# Reading a Helical Binder Against DhaS, Residue by Residue

The target is DhaS, a dihydroxyacetone kinase transcriptional activator from Bacillota bacterium. Its binding site poses a familiar problem: a broad, greasy surface with charged and polar groups scattered around it. A binder must fill the greasy part with side chains of the right size while giving the polar groups partners.

Target sequence: MADITKKALAFSLKELLKEKTINKITIGEICEKAGLRRQTFYYHFADLPELVEWTCYTEVESVLKENRTYNSWQEGFLDIFKLARKEKYFLLNIYHGVSLELLQNYLRKLTFPLLKKVVDEVCASLNLDDVSETDKGFIERFYTVAFVDIMISWVDRDMKEDPKDIIDHLSPLVKGTIPNALKAYSCRN

Starting binder sequence: DSLSSEERELFAFLARQLRKAIRELRRIGDQQSRILAAFLRYILYLIAAYFDDDDFDDDDDDDFFDQ

The predicted pose of the binder on its target:
Amino acid sequence: MADITKKALAFSLKELLKEKTINKITIGEICEKAGLRRQTFYYHFADLPELVEWTCYTEVESVLKENRTYNSWQEGFLDIFKLARKEKYFLLNIYHGVSLELLQNYLRKLTFPLLKKVVDEVCASLNLDDVSETDKGFIERFYTVAFVDIMISWVDRDMKEDPKDIIDHLSPLVKGTIPNALKAYSCRN
Amino acid sequence: DSLSSEERELFAFLARQLRKAIRELRRIGDQQSRILAAFLRYILYLIAAYFDDDDFDDDDDDDFFDQ
């Protein structure tokens, strides 16, 4: 009974998310669409963010149950892309309900350590022992800002560009410019 | 066709960074922060499903998924 009610609330949330962003959806609308009282909502969830997280978890749990019987990484990877594509509007309308400033802050926090790892590895593979942490840090910040803005712009255009085309433009830029910048910083000493 | 050990380590590192971000956003606790945390947790679950790795299944003990 409780799972049926939680699923009904989650389904109503998903249907509303096909039409508008999460910041424009009220608990009242969710309850009305589910044919339930507000009191029933609050019995199961403290607030809208808690329902959002439960809804996200159940979508992934469904994928996990199906895919854990497969013996191929390719099958699992394909199913992850199928789920993301199937739920594109769900994901996009949650995403668009978050302020740009908050999103940029956390995307940079996630991206910067990854780029630091890449820059350190490239520097080591080139045997450049004389590039300062300050100079490496500048490269890392430069690419962090660029990648975050490219990703936000892609999402802002409703993911209309093919991710392969974006990667095809980025890959030679990164592969050519990070090593050349490190070499240039090494040489100017 | 399987991922290299370096690729697995990179995704494990990303998962750890996602967990840190999720905990911080939940601690802030306003609605936008909690919605962003939910979105990041969705990404974390997708990564965990792809790798089937204990490091990716690391749950933050703020579990409100009672059954």

On the target, Trp73, Phe77, Ile80, Leu91, Ile94, Val98, Leu102, Tyr106, Leu110 and Pro113 supply much of the nonpolar surface. Asp47, Glu53, Ser99, Lys109 and Lys117 supply charge or hydrogen-bonding groups. The binder is a 67-residue minibinder that meets this surface mostly with helices 1 and 2. Every structure here is a computed model, and every gain or loss in binding is a forecast, not a laboratory result. The starting design is the first baseline; a variant replaces it only where the text says so.

## 1. Arg41→Phe / Phe64→Trp

Against the baseline, Arg41→Phe / Phe64→Trp likely ties on binding, so neither replacement is kept. In helix 2, binder Arg41 forms a salt bridge with target Glu53; Phe41 packs against target Tyr57 instead. In helix 3, Phe64 rests on target Glu50 and Glu53, whereas Trp64 has no lasting contact. The new aromatic contact may offset the lost charge pair, but the two replacements cannot be separated.

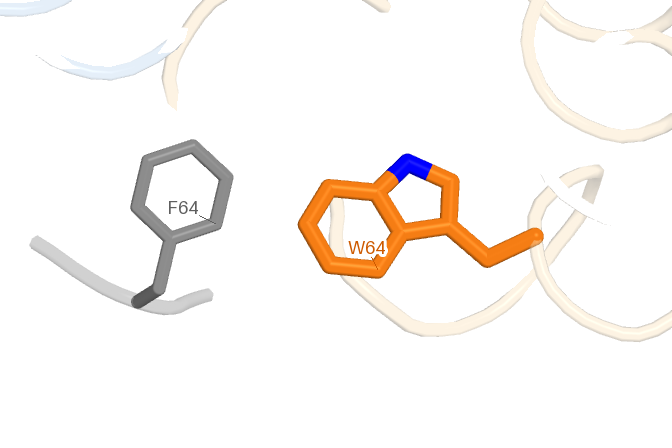
Phe64→Trp, with the old binder laid onto the new pose, the old side chain gray and the new one orange; no target residue is close enough to be drawn. Dashes in these pictures mark polar contacts in a single prediction; the text counts only contacts that most of the models share.

## 2. Asp1→Leu / Leu25→Met

The predicted effect of Asp1→Leu / Leu25→Met is worse binding than the baseline, which stays. Asp1, in the leading loop, has no steady target contact to lose. Leu25, in helix 1, packs on target Tyr106. The model does not place this variant reliably, so its new contacts cannot be read, and the contacts do not explain which replacement matters.

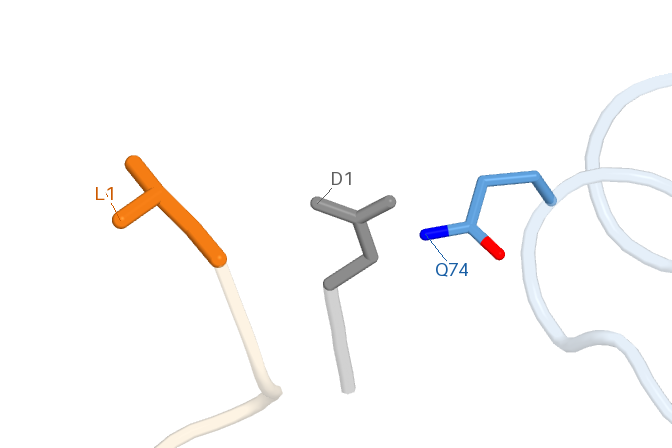
Asp1→Leu, with the variant laid onto the earlier design's pose, near target Gln74.

## 3. Arg34→Lys / Phe39→Leu

Under Arg34→Lys / Phe39→Leu, the interface with the target is predicted to become stronger, and both replacements enter the baseline. Both sit in helix 2. Lys34 keeps what Arg34 had: a salt bridge with target Asp47 and packing on Pro49. Residue 39 shifts from target Leu91 to Ile94 as phenylalanine gives way to leucine. The smaller nonpolar side chain may suit this patch better, though the pair was tried together. One apparent cost is that binder Glu9 now lies near target Glu121, a like charge.

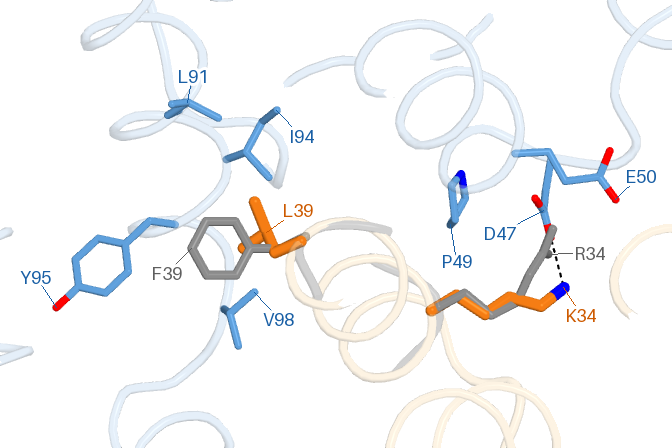
Arg34→Lys and Phe39→Leu, near target Asp47, Pro49, Leu91 and Ile94.

## 4. Phe13→Tyr / Glu24→Met / Gln32→Tyr / Lys34→Val

Phe13→Tyr / Glu24→Met / Gln32→Tyr / Lys34→Val is expected to weaken binding to the target by a large margin, and the baseline is unchanged. In the baseline, Phe13 packs on target Pro113, Leu114 and Lys117; Glu24 bonds with Tyr106 and pairs with Lys109; Gln32 hydrogen-bonds to Ser99; Lys34 pairs with Asp47. The variant has no dependable pose. Methionine and valine cannot replace the charges at 24 and 34, a plausible part of the loss, but no single replacement can be blamed.

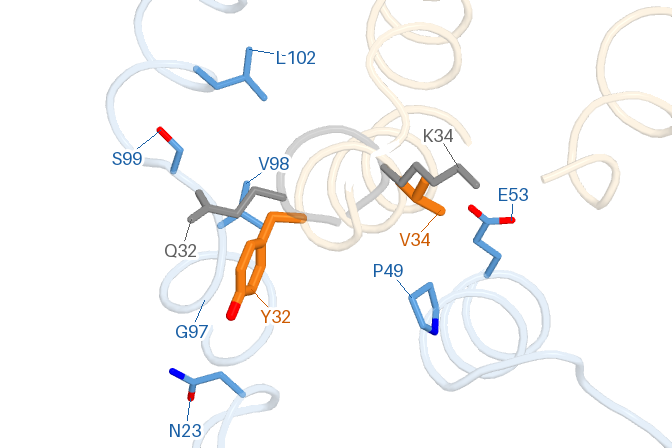
Gln32→Tyr and Lys34→Val, near target Asp47, Pro49, Val98, Ser99 and Leu102.

## 5. Gln32→Arg

Against the baseline, Gln32→Arg likely loses on binding, and it is set aside. Here one helix 2 position is tested alone. The side chain of Gln32 hydrogen-bonds to the backbone of target Ser99, and there is a further hydrogen bond to Ser99 itself. Arg32 only grazes Gly97, Val98, Ser99 and Leu102. Binder Glu9 also loses its salt bridge with target Lys117, although new packing appears at Phe11, Leu25 and Tyr50. The lost hydrogen bonds probably outweigh those gains.

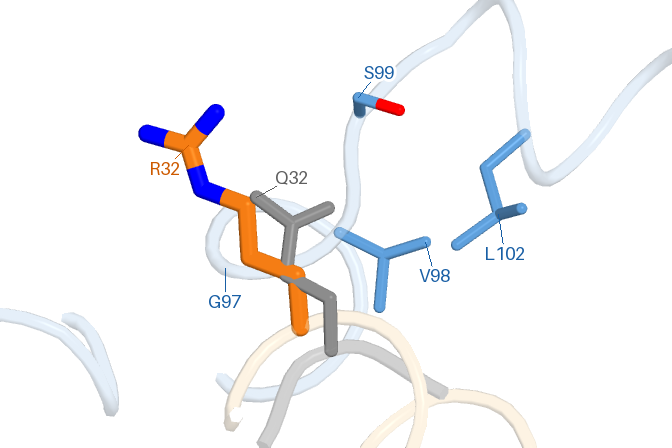
Gln32→Arg, near target Gly97, Val98, Ser99 and Leu102.

## 6. Tyr50→Phe

Tyr50→Phe is predicted to bind better than the baseline and becomes part of it. Late in helix 2, Tyr50 packs on target Trp73 and Phe77; Phe50 packs on Trp73, Gly76 and Ile80. The replacement removes only a hydroxyl group, so the likely reason is that a fully nonpolar ring is more at home on this greasy surface.

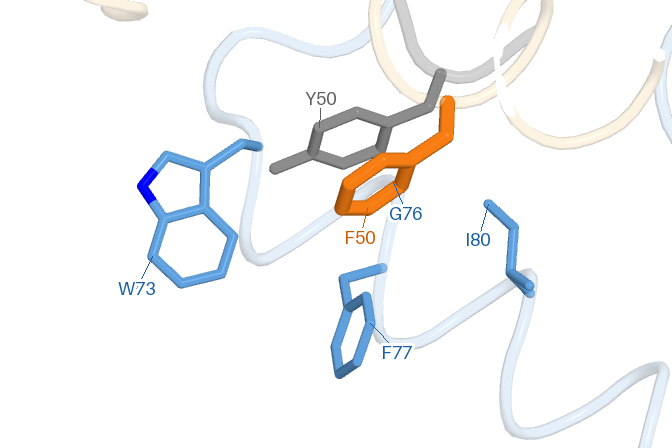
Tyr50→Phe, near target Trp73, Gly76, Phe77 and Ile80.

## 7. Glu24→Gly / Leu46→Val

Under Glu24→Gly / Leu46→Val, the interface is predicted to become much weaker, so the baseline stands. Glu24, in helix 1, hydrogen-bonds to and packs on target Tyr106 and forms a salt bridge with Lys109; glycine, having no side chain, keeps none of this. In helix 2, Val46 still reaches target Ile80 but loses Val60. Contacts from Gln32, Leu36 and Ala49 thin out too. Losing the charge at 24 is a reasonable suspect, but the pair is not separated.

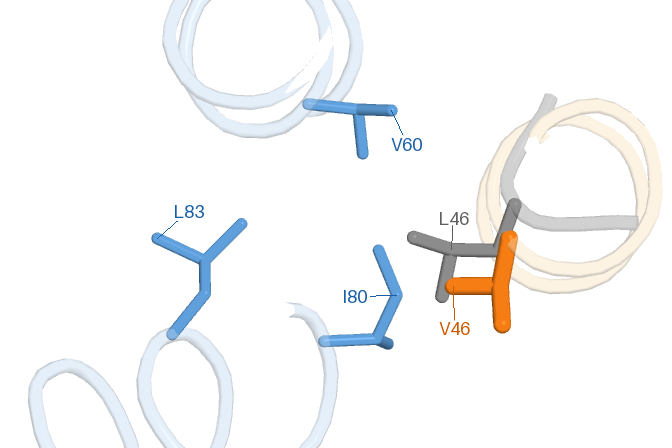
Leu46→Val, near target Val60, Ile80 and Leu83.

## 8. Leu3→Tyr / Leu14→Trp / Leu25→Ile / Ala38→His

Leu3→Tyr / Leu14→Trp / Leu25→Ile / Ala38→His is predicted to weaken binding greatly, and nothing is carried forward. In the baseline, Leu3 packs on target Trp73, Leu14 on Leu114, Leu25 on Tyr106, and the small Ala38 on Val52 and Glu53. The variant cannot be placed with confidence. Three of the four replacements add bulk, which may crowd a close-fitting surface, but the contacts cannot confirm it.

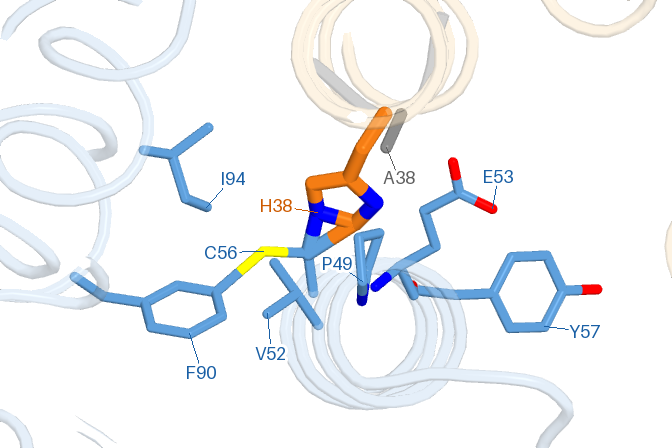
Ala38→His, near target Pro49, Val52, Glu53 and Cys56.

## 9. Asp1→Ser / Ser2→Asn / Leu14→Phe / Ile35→Val

Against the baseline, Asp1→Ser / Ser2→Asn / Leu14→Phe / Ile35→Val likely wins on binding, and all four replacements are adopted. Ser1 makes no steady contact. Asn2 pairs backbone to backbone with target Tyr70 and also hydrogen-bonds to Asn71, which Ser2 merely grazed. In helix 1, Phe14 keeps Leu114 and adds Phe77 and Leu110. In helix 2, Val35 keeps Pro49 and Val98 but gives up Ile22. Nearby, the side chain of Glu7 gains a hydrogen bond to the backbone of Trp73. The added contacts at 2 and 14 plausibly help, but credit belongs to the group.

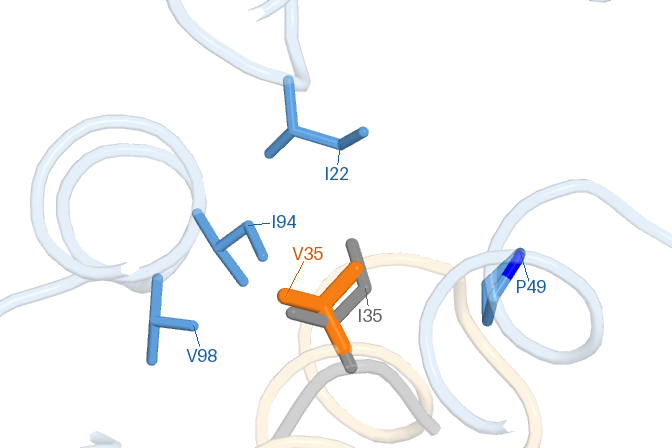
Ile35→Val, near target Ile22, Pro49, Ile94 and Val98.

## 10. Tyr42→Met

Tyr42→Met is predicted to be equivalent to the baseline, which is retained. In helix 2, Tyr42 packs on target Cys56, Val60 and Leu91. Met42 touches the same three and adds Leu83. With the nonpolar contacts preserved, a tie is unsurprising: this spot seems to accept either side chain.

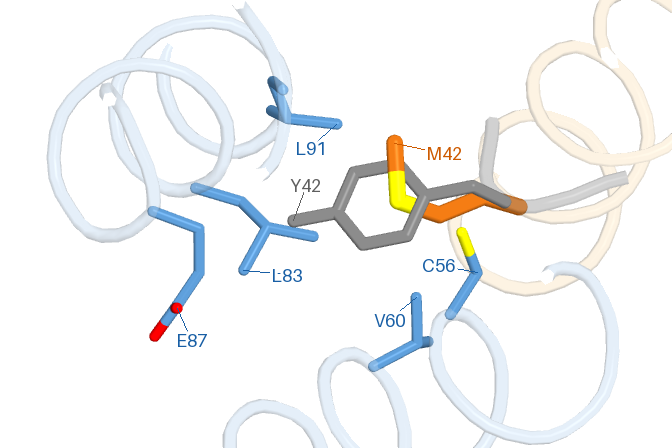
Tyr42→Met, near target Cys56, Val60, Leu83 and Leu91.

## 11. Leu18→Ile / Leu25→Ile / Leu39→Met / Phe50→Tyr

Under Leu18→Ile / Leu25→Ile / Leu39→Met / Phe50→Tyr, the interface is predicted to become far weaker, and the baseline is kept. Leu18 packs on target Leu110, Leu25 on Tyr106, Leu39 on Ile94, and Phe50 on Tyr70, Gly76 and Ile80. No trustworthy pose shows what replaces these contacts. Phe50→Tyr restores the hydroxyl removed earlier, which may contribute, but the other three changes obscure its share.

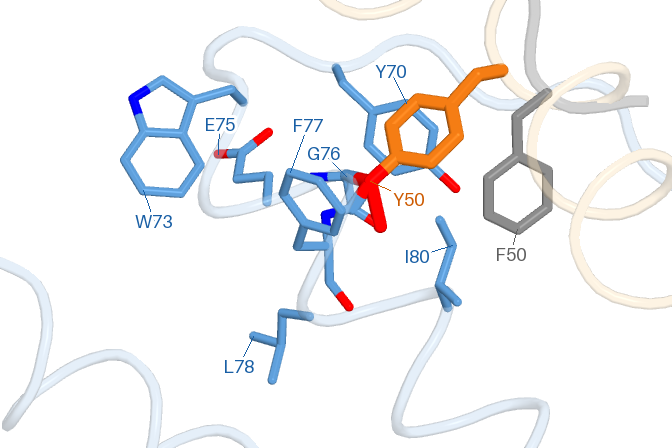
Phe50→Tyr, near target Tyr70, Trp73, Gly76 and Ile80.

## 12. Leu25→Met

Leu25→Met on its own is expected to weaken binding to the target severely, so Leu25 remains. Met25 still packs on target Tyr106, so its own contact does not explain the result. The losses lie around it: Ala21 no longer packs on Tyr106, Glu24 loses its salt bridge with Lys109, and Gln32 loses a hydrogen bond to Ser99. Methionine's longer, more flexible side chain may disturb these neighbors.

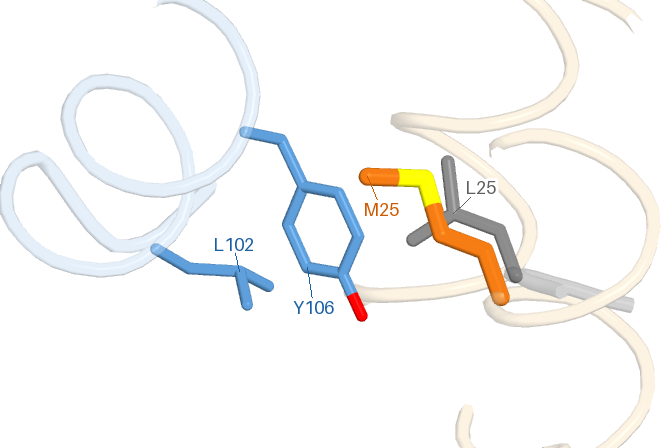
Leu25→Met, near target Leu102 and Tyr106.

## 13. Phe11→Val

Against the baseline, Phe11→Val likely wins on binding, and Val11 is carried forward. Phe11, in helix 1, packs on target Trp73 and Phe77, while Val11 only brushes them. Judged by that position alone, the result would be puzzling. Elsewhere, however, Leu10 packs on target Lys117, Leu25 on Leu102 and Val35 on Ile94. A smaller side chain at 11 may let its neighbors settle closer.

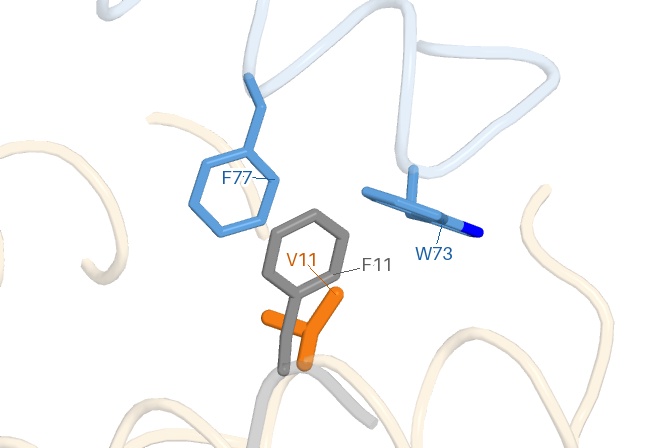
Phe11→Val, near target Trp73 and Phe77.

## 14. Leu10→Phe

Leu10→Phe is predicted to leave binding about where the baseline has it, and Leu10 stays. In helix 1, Leu10 packs on target Trp73 and Lys117; Phe10 keeps Trp73 but exchanges Lys117 for Leu114. Phe14 loses contact with Leu110, and Leu25 with Leu102. The larger ring seems to gain in one place what it costs in another.

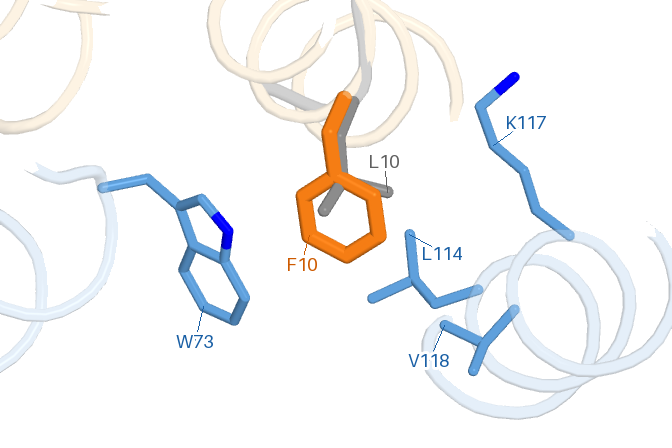
Leu10→Phe, near target Trp73, Leu114 and Lys117.

## 15. Glu9→Tyr / Leu40→Lys / Arg41→Lys / Ile43→Leu

Glu9→Tyr / Leu40→Lys / Arg41→Lys / Ile43→Leu is predicted to bind far worse than the baseline, and none of it is retained. Glu9 only skims target Lys117 and Ile43 only skims Ile80. Leu40 packs on Leu110, and Arg41 packs on and pairs with Glu53. The variant has no reliable pose. Placing a charged lysine where Leu40 meets a nonpolar leucine is a likely problem, though not an isolated one.

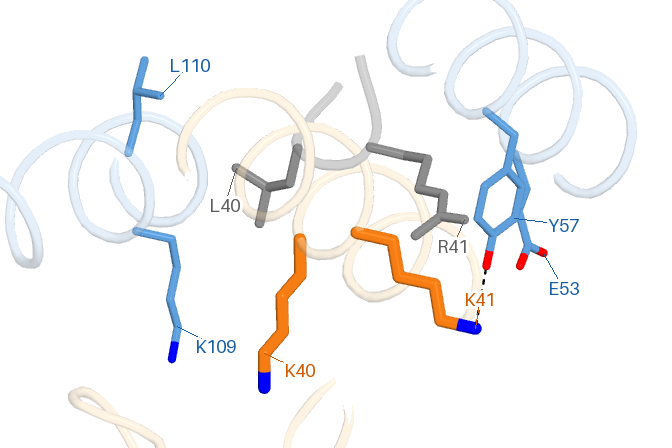
Leu40→Lys and Arg41→Lys, near target Glu53, Tyr57, Lys109 and Leu110.

## The final design

The best design is the baseline left by Phe11→Val, which also carries the replacements adopted at 1, 2, 14, 34, 35, 39 and 50. It is predicted to bind far better than the starting design.

Final binder sequence: SNLSSEERELVAFFARQLRKAIRELRRIGDQQSKVLAALLRYILYLIAAFFDDDDFDDDDDDDFFDQ

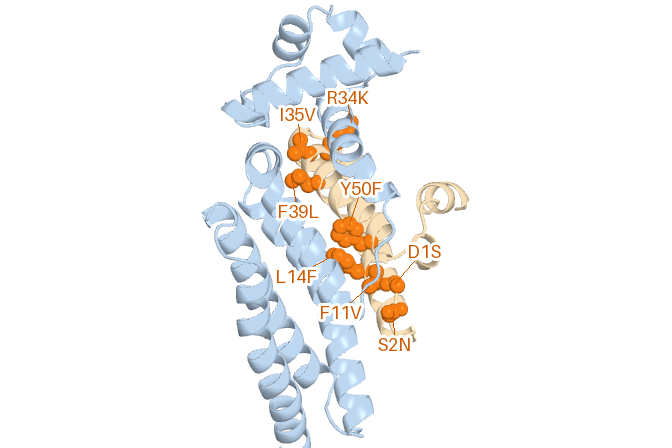
The whole final complex, with the target pale blue, the binder pale orange, and the side chains that differ from the start shown as orange spheres.

## What this target wants from a binder

The predictions favor a nonpolar core with closely matched sizes. Leu25 is the clearest case: methionine alone is costly, and isoleucine appears only in groups that fare badly. At 50, phenylalanine is preferred to tyrosine. At 11, valine is preferred to phenylalanine, a reminder that more contact at one position is not always better overall. Positions 10 and 42 are more forgiving, accepting Leu or Phe and Tyr or Met respectively. Phe14, Val35 and Leu39 belong to favored combinations, so their individual worth remains open.

Around that core, polar partners matter. Gln32 suits target Ser99, and arginine is a poor substitute. A positive charge at 34 matches Asp47, and Glu24 matches Tyr106 and Lys109; losses of these charges occur only in grouped variants that do badly, so their importance is likely but unproven. The Arg41 pairing with Glu53 looks less essential, since Phe41 came within a tie. In the leading loop, Asn2 offers hydrogen bonds to Tyr70 and Asn71, again as part of a favored group.

What to avoid, on these predictions, is altering Leu25, giving up the hydrogen bonds of Gln32, or adding a hydroxyl at 50. Burying a charge at 40 and adding bulk at 38 are also doubtful, though each was tried only in company.